Student: How does a small helical binder cover a greasy patch of leucine, isoleucine, methionine and phenylalanine while also suiting the polar groups beside it? That is the problem on this target, a C-terminal of Roc (COR) domain-containing protein from Amphimedon queenslandica.

Target sequence: MRDKSDSAHGIVSIESCYDIGTTLGMSKKDVKTSLIHFDSLTLCLYYQKVLPNVIFTNPQYLLDILSGLVRTSFVSDLELILPKGVSLSPNTQQMLQRDGVFEESIFDDLGLPFVKSLFTPRDFLLLLQYLFVVSPIKGSDSTIQRFFMPIVLPPERMSEEEKKVFTGKCDPLVITFNSKLVLQGLFL

Starting minibinder, 67 residues: DEEQVRKHAGTPKGRHYKLLKDFSAGISDLSLAQMREAGASPAQVERNRRMFERNLDVIMQDLLDSL

Modelled complex:
């Protein structure tokens, strides 16, 4: 059972943060500076570059969503983790679990607690790309964008080119903070 | 800790401490209100409030130690 009681929500808009700041005499710049400071200390998560309008006031919310995707990639009996009466097609499950490949539409079936007005599956995919958790697959002969999540594959199956993409694109300091957050979710 | 806060209340660092504290309280209140609207139980809301407060206390204590 997915545990909604520990992280039901925990996301606010930047505009709401501006409204609070206005009552305190803070400019929009002062608000952003404070949110960046909160992010550096993990009080909130603020990904200004990729999701400028969203503040995660409970980091566990984001971890629970990520954990849902990761568990779907590794758990062979999906009835244990998917919403009641929901299944993935055999092709979708095979692509995800064997190859680490999926399309945005997979989130239609995962029952993850997105907030349509603030944080959608598309926003989540932008964040995952920013964090180097997934990569868009180039040269697809489909009109539907596919994504690769390398953590599904054991290291010996990753090509040398895939290993370079995964390891060479992050600032080590940013990876350290975000990897702790991601690794926590993986161990759920 | 109230002694340290009172001691620095009129300084630039003391004003920054109070502003950060008031802003974070506003953020927490907004987040909790949205949790309630989304159907979170009182226990879930209280758990989130305590978690946020605990993390904030660490940050605010570090700021006090730097005064």
């Amino acid at each position: 059972m997915r545990d909604k009681s520990d992280s039901a929500h925990g996301i606010v808009s930047i505009e709401s943060c501006y409204d609070i700041g206005t009552t305190l005499g803070m400019s929009k710049k002062d608000v952003k500076t404070s949110l960046i400071h909160f992010d550096s200390l993990t009080l909130c998560l603020y990904y200004q570059k990729v999701l400028p309008n969203v503040i995660f006031t409970n980091p566990q919310y984001l971890l629970d969503i990520l954990s849902g995707l990761v568990r779907t990639s590794f758990v062979s009996d999906l009835e244990l983790i998917l919403p009641k009466g929901v299944s993935l097609s055999p092709n979708t499950q095979q692509m995800l679990q064997r190859d680490g490949v999926f399309e945005e539409s997979i989130f239609d079936d995962l029952g993850l607690p997105f907030v349509k007005s603030l944080f959608t599956p598309r926003d989540f995919l932008l964040l995952l790309q920013y964090l180097f958790v997934v990569s868009p697959i180039k040269g697809s002969d489909s009109t539907i964008q596919r994504f690769f999540m390398p953590i599904v594959l054991p290291p010996e199956r990753m090509s040398e080119e895939e290993k370079k993409v995964f390891t060479g694109k992050c600032d080590p300091l940013v990876i350290t903070f975000n990897s702790k957050l991601v690794l926590q979710g993986l161990f759920l | 800790d109230e002694e340290q806060v009172r001691k620095h209340a009129g300084t630039p660092k003391g004003r920054h401490y109070k502003l950060l504290k008031d802003f974070s309280a506003g953020i927490s209140d907004l987040s909790l209100a949205q949790m309630r609207e989304a159907g979170a139980s009182p226990a879930q809301v209280e758990r989130n409030r305590r978690m946020f407060e605990r993390n904030l206390d660490v940050i605010m204590q570090d700021l006090l130690d730097s005064l």

Tutor: Every structure and binding outcome here is predicted, and none is measured. At the start, binder helix 2 sets Phe23 among target residues including Ile20, Leu24, Met26 and Phe38, with binder Leu19, Ile27 and Leu30 packing alongside. Helix 3 reaches target Asp6, Leu41 and Leu43. Each candidate makes substitutions in the template, the best binder so far.

Student: What does Leu19Ala + Leu30Tyr + Gln34Arg do?

Tutor: Predicted affinity decreases sharply, and no reliable pose emerges. Leu19 lies against target Leu24 and Met26, and Leu30 against target Val12, Ser16 and Ile20. Shrinking one leucine while enlarging the other may spoil that fit.

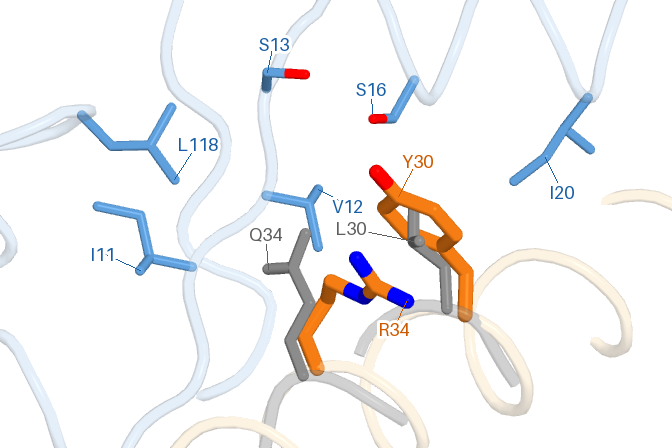
Leu30Tyr + Gln34Arg overlaid on the earlier pose, with old side chains gray, new ones orange, and target residues, including Val12 and Ile20, blue. Throughout, dashed lines are the polar contacts of just the one model drawn; the description keeps to bonds found in a majority of the models.

Student: And Ala40Met alone?

Tutor: It comes out far behind in the prediction, without a dependable pose. This loop alanine has no steady target contact, so the contacts don't explain the loss.

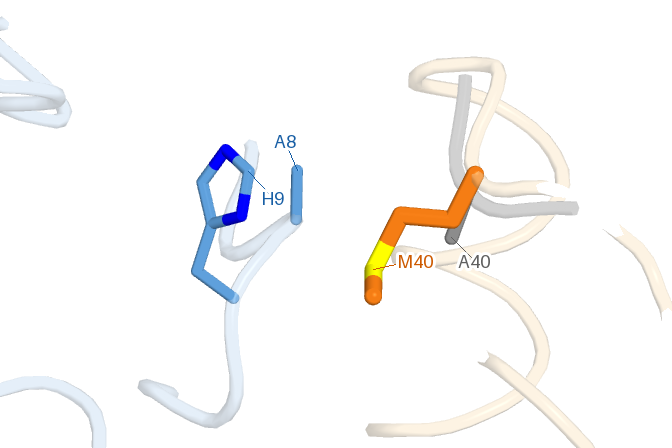
Ala40Met with target Ala8 and His9.

Student: What about Phe23Ile + Leu30Val + Phe52Tyr?

Tutor: Computed binding goes down steeply, and the binder's placement becomes uncertain. Smaller, beta-branched side chains may underfill the surface that Phe23 and Leu30 cover. Helix 3's Phe52, which touches target Leu43, changes too, so the cause isn't isolated.

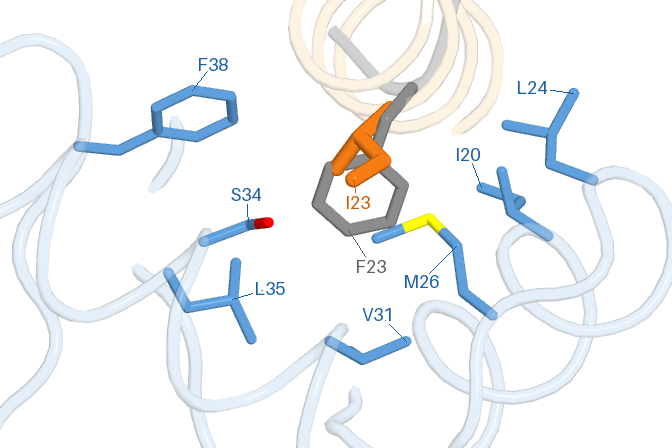
Phe23Ile overlaid on the earlier pose, with target Ile20, Met26 and Phe38.

Student: How does Phe23Leu + Leu30Ala + Gln44Glu fare?

Tutor: Predicted affinity decreases, with no trustworthy pose. Alanine probably gives up much of Leu30's packing. Gln44 touches target Ser5, so glutamate there might also be repelled by neighbouring target Asp6.

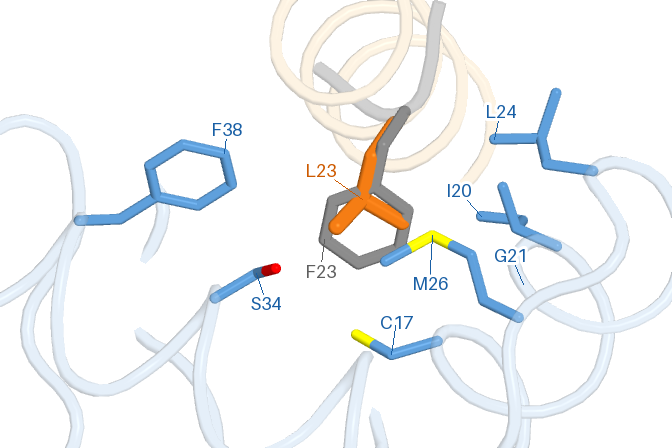
Phe23Leu with target Ile20, Leu24 and Phe38.

Student: Take Leu19Ile + Phe23Leu + Ile27Thr + Met35Ile.

Tutor: That candidate falls far behind in the prediction and cannot be placed reliably. All these positions lie on helix 2. Threonine brings a hydroxyl to where Ile27 meets target Cys17, possibly weakening a nonpolar contact.

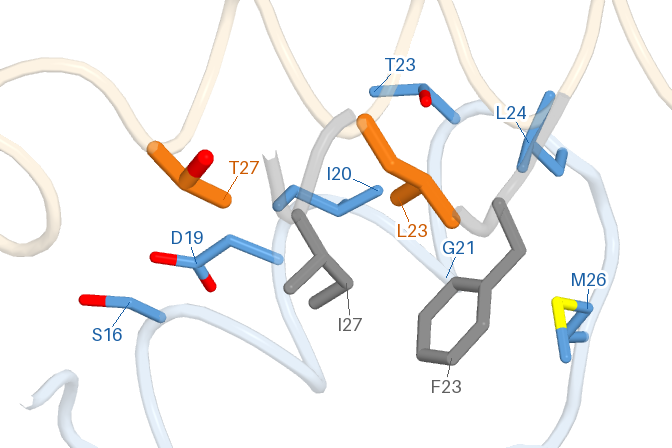
Phe23Leu + Ile27Thr overlaid on the earlier pose, with target Ile20 and Leu24.

Student: What happens with Gly10Asp?

Tutor: Predicted affinity increases, and this becomes the template. Neither residue at this loop position touches the target steadily. Replacing flexible glycine might stiffen the loop, but the contacts offer no explanation.

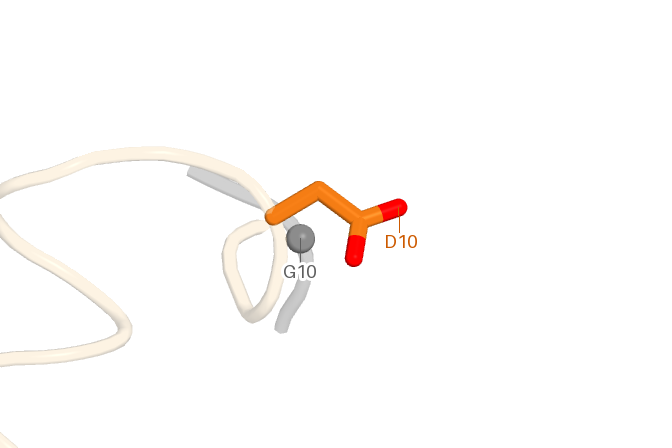
Gly10Asp, with no target residue close enough to draw.

Student: And Leu20Arg + Gln34Glu + Arg47Ala + Asn55Trp?

Tutor: Computed binding goes far down, leaving no credible pose. Alanine cannot keep Arg47's salt bridge to target Asp6, and a charge replaces Leu20 against target Phe38. Either could hurt, as could bulky tryptophan where Asn55 grazes target Leu43.

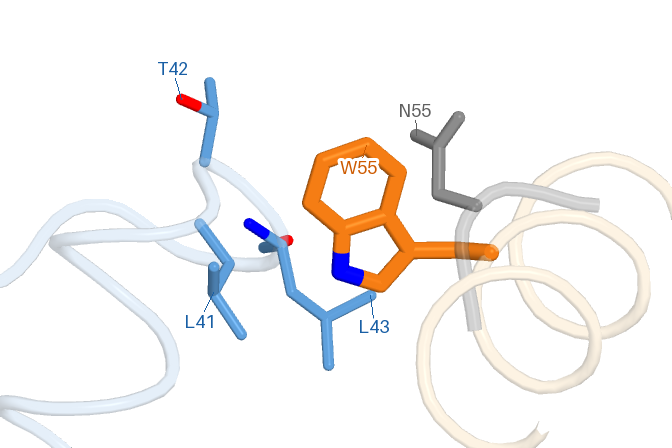
Asn55Trp overlaid on the earlier pose, with target Leu41, Thr42 and Leu43.

Student: How about Phe23Leu + Ile27Met + Ser31Lys?

Tutor: Predicted affinity decreases greatly, and the pose is unresolved. Little Ser31 hydrogen-bonds to target Thr57, where a long lysine may not fit. The other substitutions could also disturb the central packing.

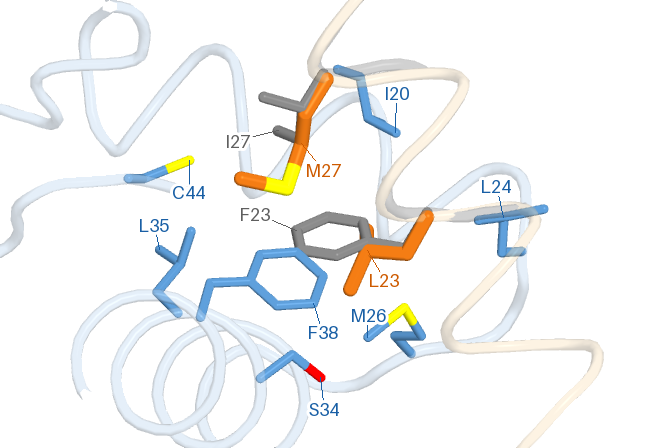
Phe23Leu + Ile27Met overlaid on the earlier pose, with target Ile20, Leu35 and Phe38.

Student: What comes of Asp22Glu + Phe23Tyr + Met51Ile?

Tutor: It lands far behind in the prediction, with no settled pose. Asp22 rests on target Leu24, and Met51 only brushes target Asn58. Phe23 has largely nonpolar surroundings, where tyrosine's hydroxyl might be buried without a partner.

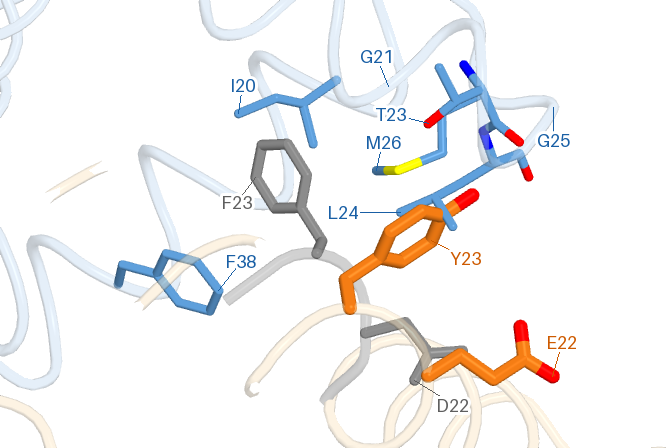
Asp22Glu + Phe23Tyr overlaid on the earlier pose, with target Leu24, Met26 and Phe38.

Student: Consider Ser24Tyr + Gln44Phe + Met60Lys.

Tutor: Computed binding goes up substantially, giving a new template. Tyr24 keeps serine's contact with target Phe38 and extends to target Leu43. Phe44 lies against target Asp6 and His9, whereas glutamine hardly touched the target. Position 60 stays out of contact. Binder Ser41 gains a backbone hydrogen bond to target Asp6, though Phe52 leaves target Leu43. The new rings plausibly cover more surface, but neither is tested alone.

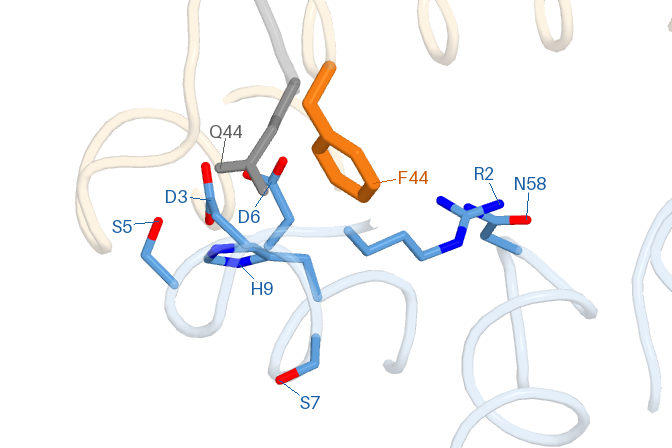
Gln44Phe with target Asp6, His9 and Asn58.

Student: Then Phe23Leu + Met35Phe + Phe44Leu + Phe52Tyr?

Tutor: Predicted affinity is about unchanged, so the template stays. Leu23 still reaches target Ile20, Leu24, Met26, Val31 and Phe38, while Leu44 loses steady contact. Phe35 adds target Gly10, and Tyr52 hydrogen-bonds to target Thr57, so gains may offset losses.

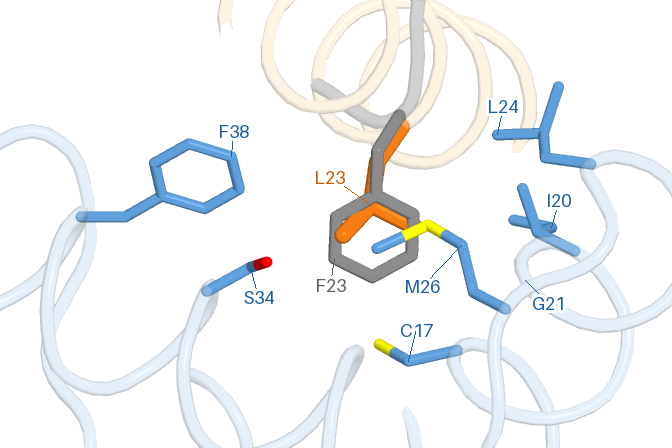
Phe23Leu with target Cys17, Met26 and Phe38.

Student: What of Leu19Phe + Asp22Glu + Phe23Tyr + Ala38Leu?

Tutor: Computed binding goes down heavily. The binder shifts, and Tyr23 lacks phenylalanine's contacts with target Cys17, Gly21, Val31 and Leu35. Glu22 scarcely reaches target Leu24, and binder Ser41 and Phe44 both lose their interactions with target Asp6. The hydroxyl is again suspect, but both Tyr23 candidates also carry Glu22.

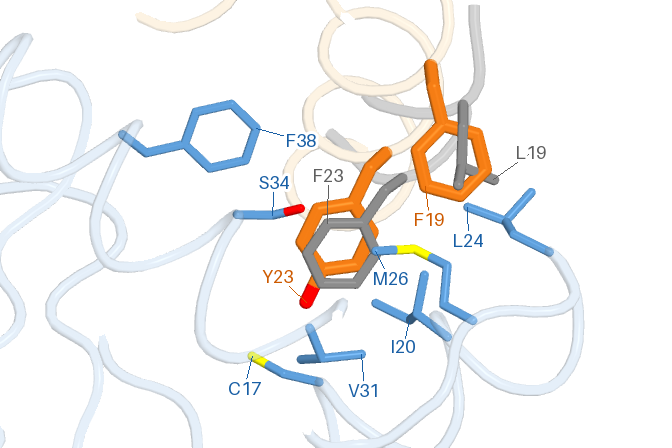
Leu19Phe + Phe23Tyr with target Leu24, Met26 and Val31.

Student: And His16Lys + Gln34Glu + Phe44Asn + Leu63Phe?

Tutor: This comes out ahead in the prediction and becomes the template. Asn44 gives up target His9 but hydrogen-bonds to the backbone of target Asp6, suggesting that a short amide suits this polar edge. Glu34 makes only glancing contact, and positions 16 and 63 have no steady contact, though any could contribute.

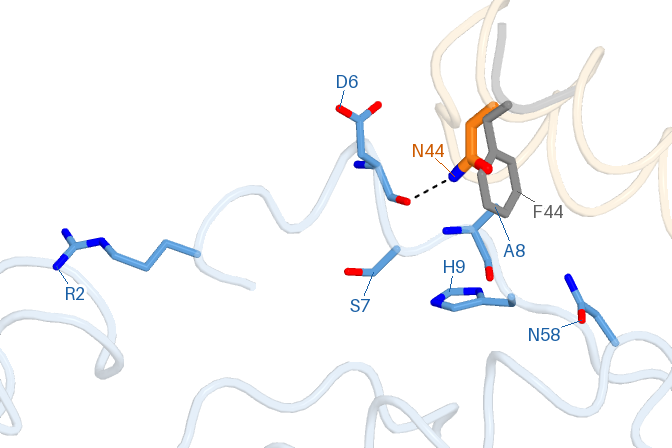
Phe44Asn with target Asp6, Ser7 and His9.

Student: How does Phe23Asn + Leu30Phe + Ala40His + Ser41Tyr do?

Tutor: Predicted affinity decreases severely, with no convincing pose. Asparagine is a poor chemical match for Phe23's greasy surroundings. Larger loop residues may also crowd the spot where Ala40 meets target Ala8 and Ser41 bonds to target Asp6.

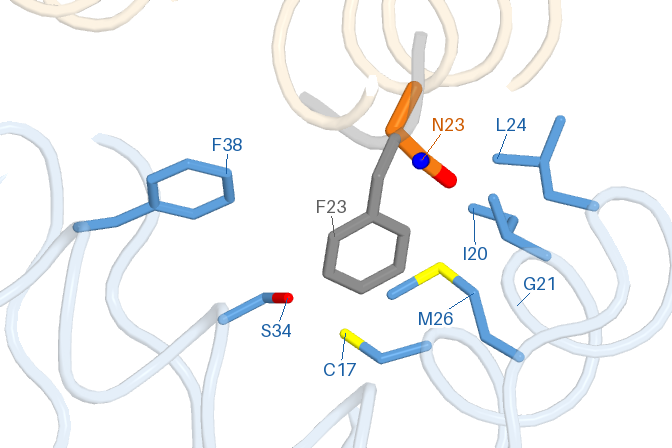
Phe23Asn overlaid on the earlier pose, with target Ile20, Leu24 and Phe38.

Student: What about Leu19Val + Leu20Gln + Met51Lys + Asn55Ala?

Tutor: Computed binding holds roughly level, and the template is kept. Val19, Gln20 and Ala55 still touch target Met26, Phe38 and Leu43, respectively. Lys51 trades packing for a hydrogen bond to target Asn58, while binder Asn48 loses its own. These positions seem fairly tolerant.

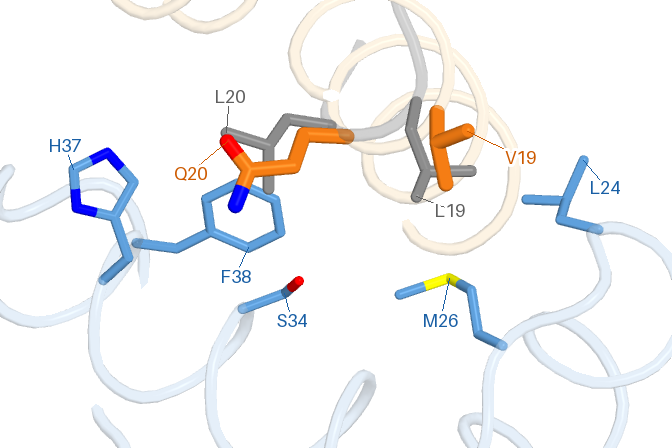
Leu19Val + Leu20Gln with target Met26, Ser34 and Phe38.

Student: And Phe23Leu + Leu30Met + Ala40Ser?

Tutor: The prediction is about even, so none is carried forward. Leu23 covers less than the ring does, but flexible Met30 preserves leucine's contacts. Ser40 exchanges packing against target Ala8 for a hydrogen bond to the backbone of target Ser7.

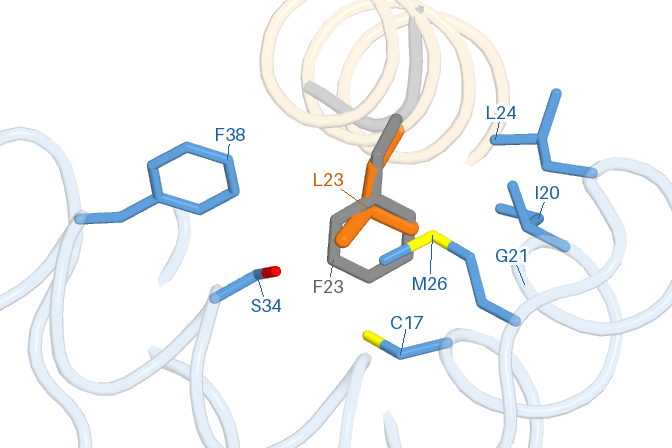
Phe23Leu with target Ile20, Gly21 and Ser34.

Student: What does Tyr24Asp + Glu34Gln + Asn44Gln give?

Tutor: Computed binding goes down. Asp24 keeps target Phe38 but loses target Leu43, and the longer Gln44 misses the backbone bond to target Asp6. Binder Phe23 and Ile27 also leave target Cys17. Side-chain reach may matter at both 24 and 44.

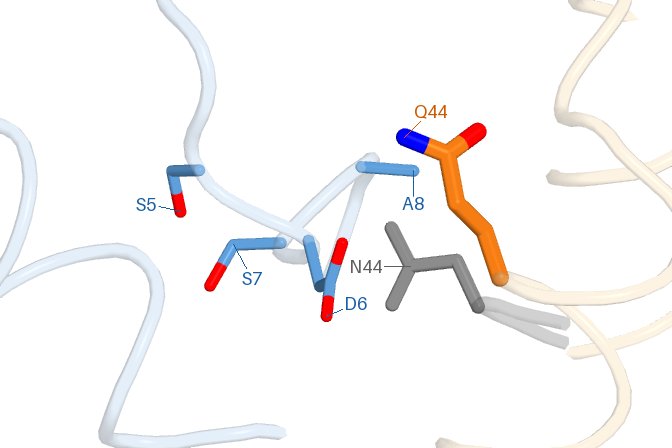
Asn44Gln with target Ser5, Asp6 and Ala8.

Student: How about Phe23Glu + Ile27Leu + Leu30Phe?

Tutor: It comes out far behind in the prediction, lacking a reliable pose. Burying a carboxylate among Phe23's nonpolar partners is probably costly, and a ring may not fit Leu30's place against target Val12 and Ile20.

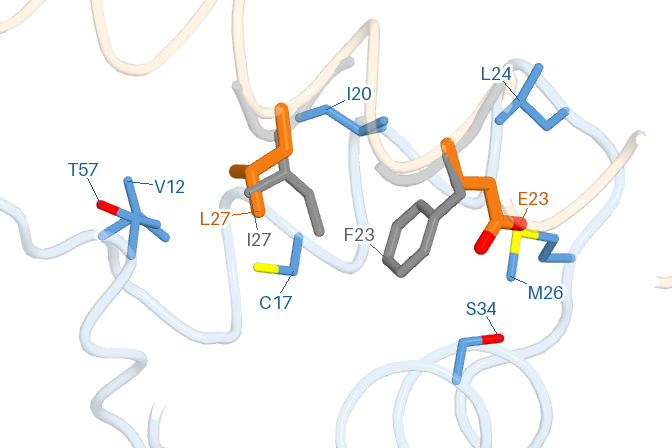
Phe23Glu + Ile27Leu overlaid on the earlier pose, with target Cys17, Ile20 and Met26.

Student: Which design is best overall?

Tutor: The template carrying Gly10Asp + His16Lys + Ser24Tyr + Gln34Glu + Gln44Asn + Met60Lys + Leu63Phe. It comes out far ahead of the start in the prediction, with a confidently modelled interface.

Final sequence: DEEQVRKHADTPKGRKYKLLKDFYAGISDLSLAEMREAGASPANVERNRRMFERNLDVIKQDFLDSL

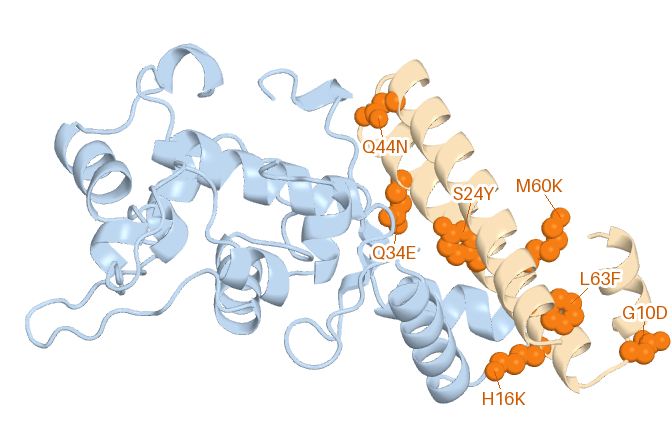
The whole final complex, with the target pale blue, the binder pale orange, and side chains that differ from the start as orange spheres.

Student: So what does this target want from a binder?

Tutor: The predictions favor a nonpolar centre on helix 2, with Phe23 among target Ile20, Leu24, Met26 and Phe38, supported by binder Ile27 and Leu30. Leucine at 23 and methionine at 30 can be tolerated, depending on the rest of the design. They also favor Tyr24 spanning target Phe38 and Leu43, short polar side chains at the edges, with Ser31 bonding to target Thr57 and binder Ser41 and Asn44 to target Asp6, and aspartate at loop position 10.

They disfavor candidates with polar or charged residues at 23, aromatic or smaller ones at 30, and bulky ones at 40. Only Gly10Asp and Ala40Met appear alone, so the other preferences are inferences from combined substitutions.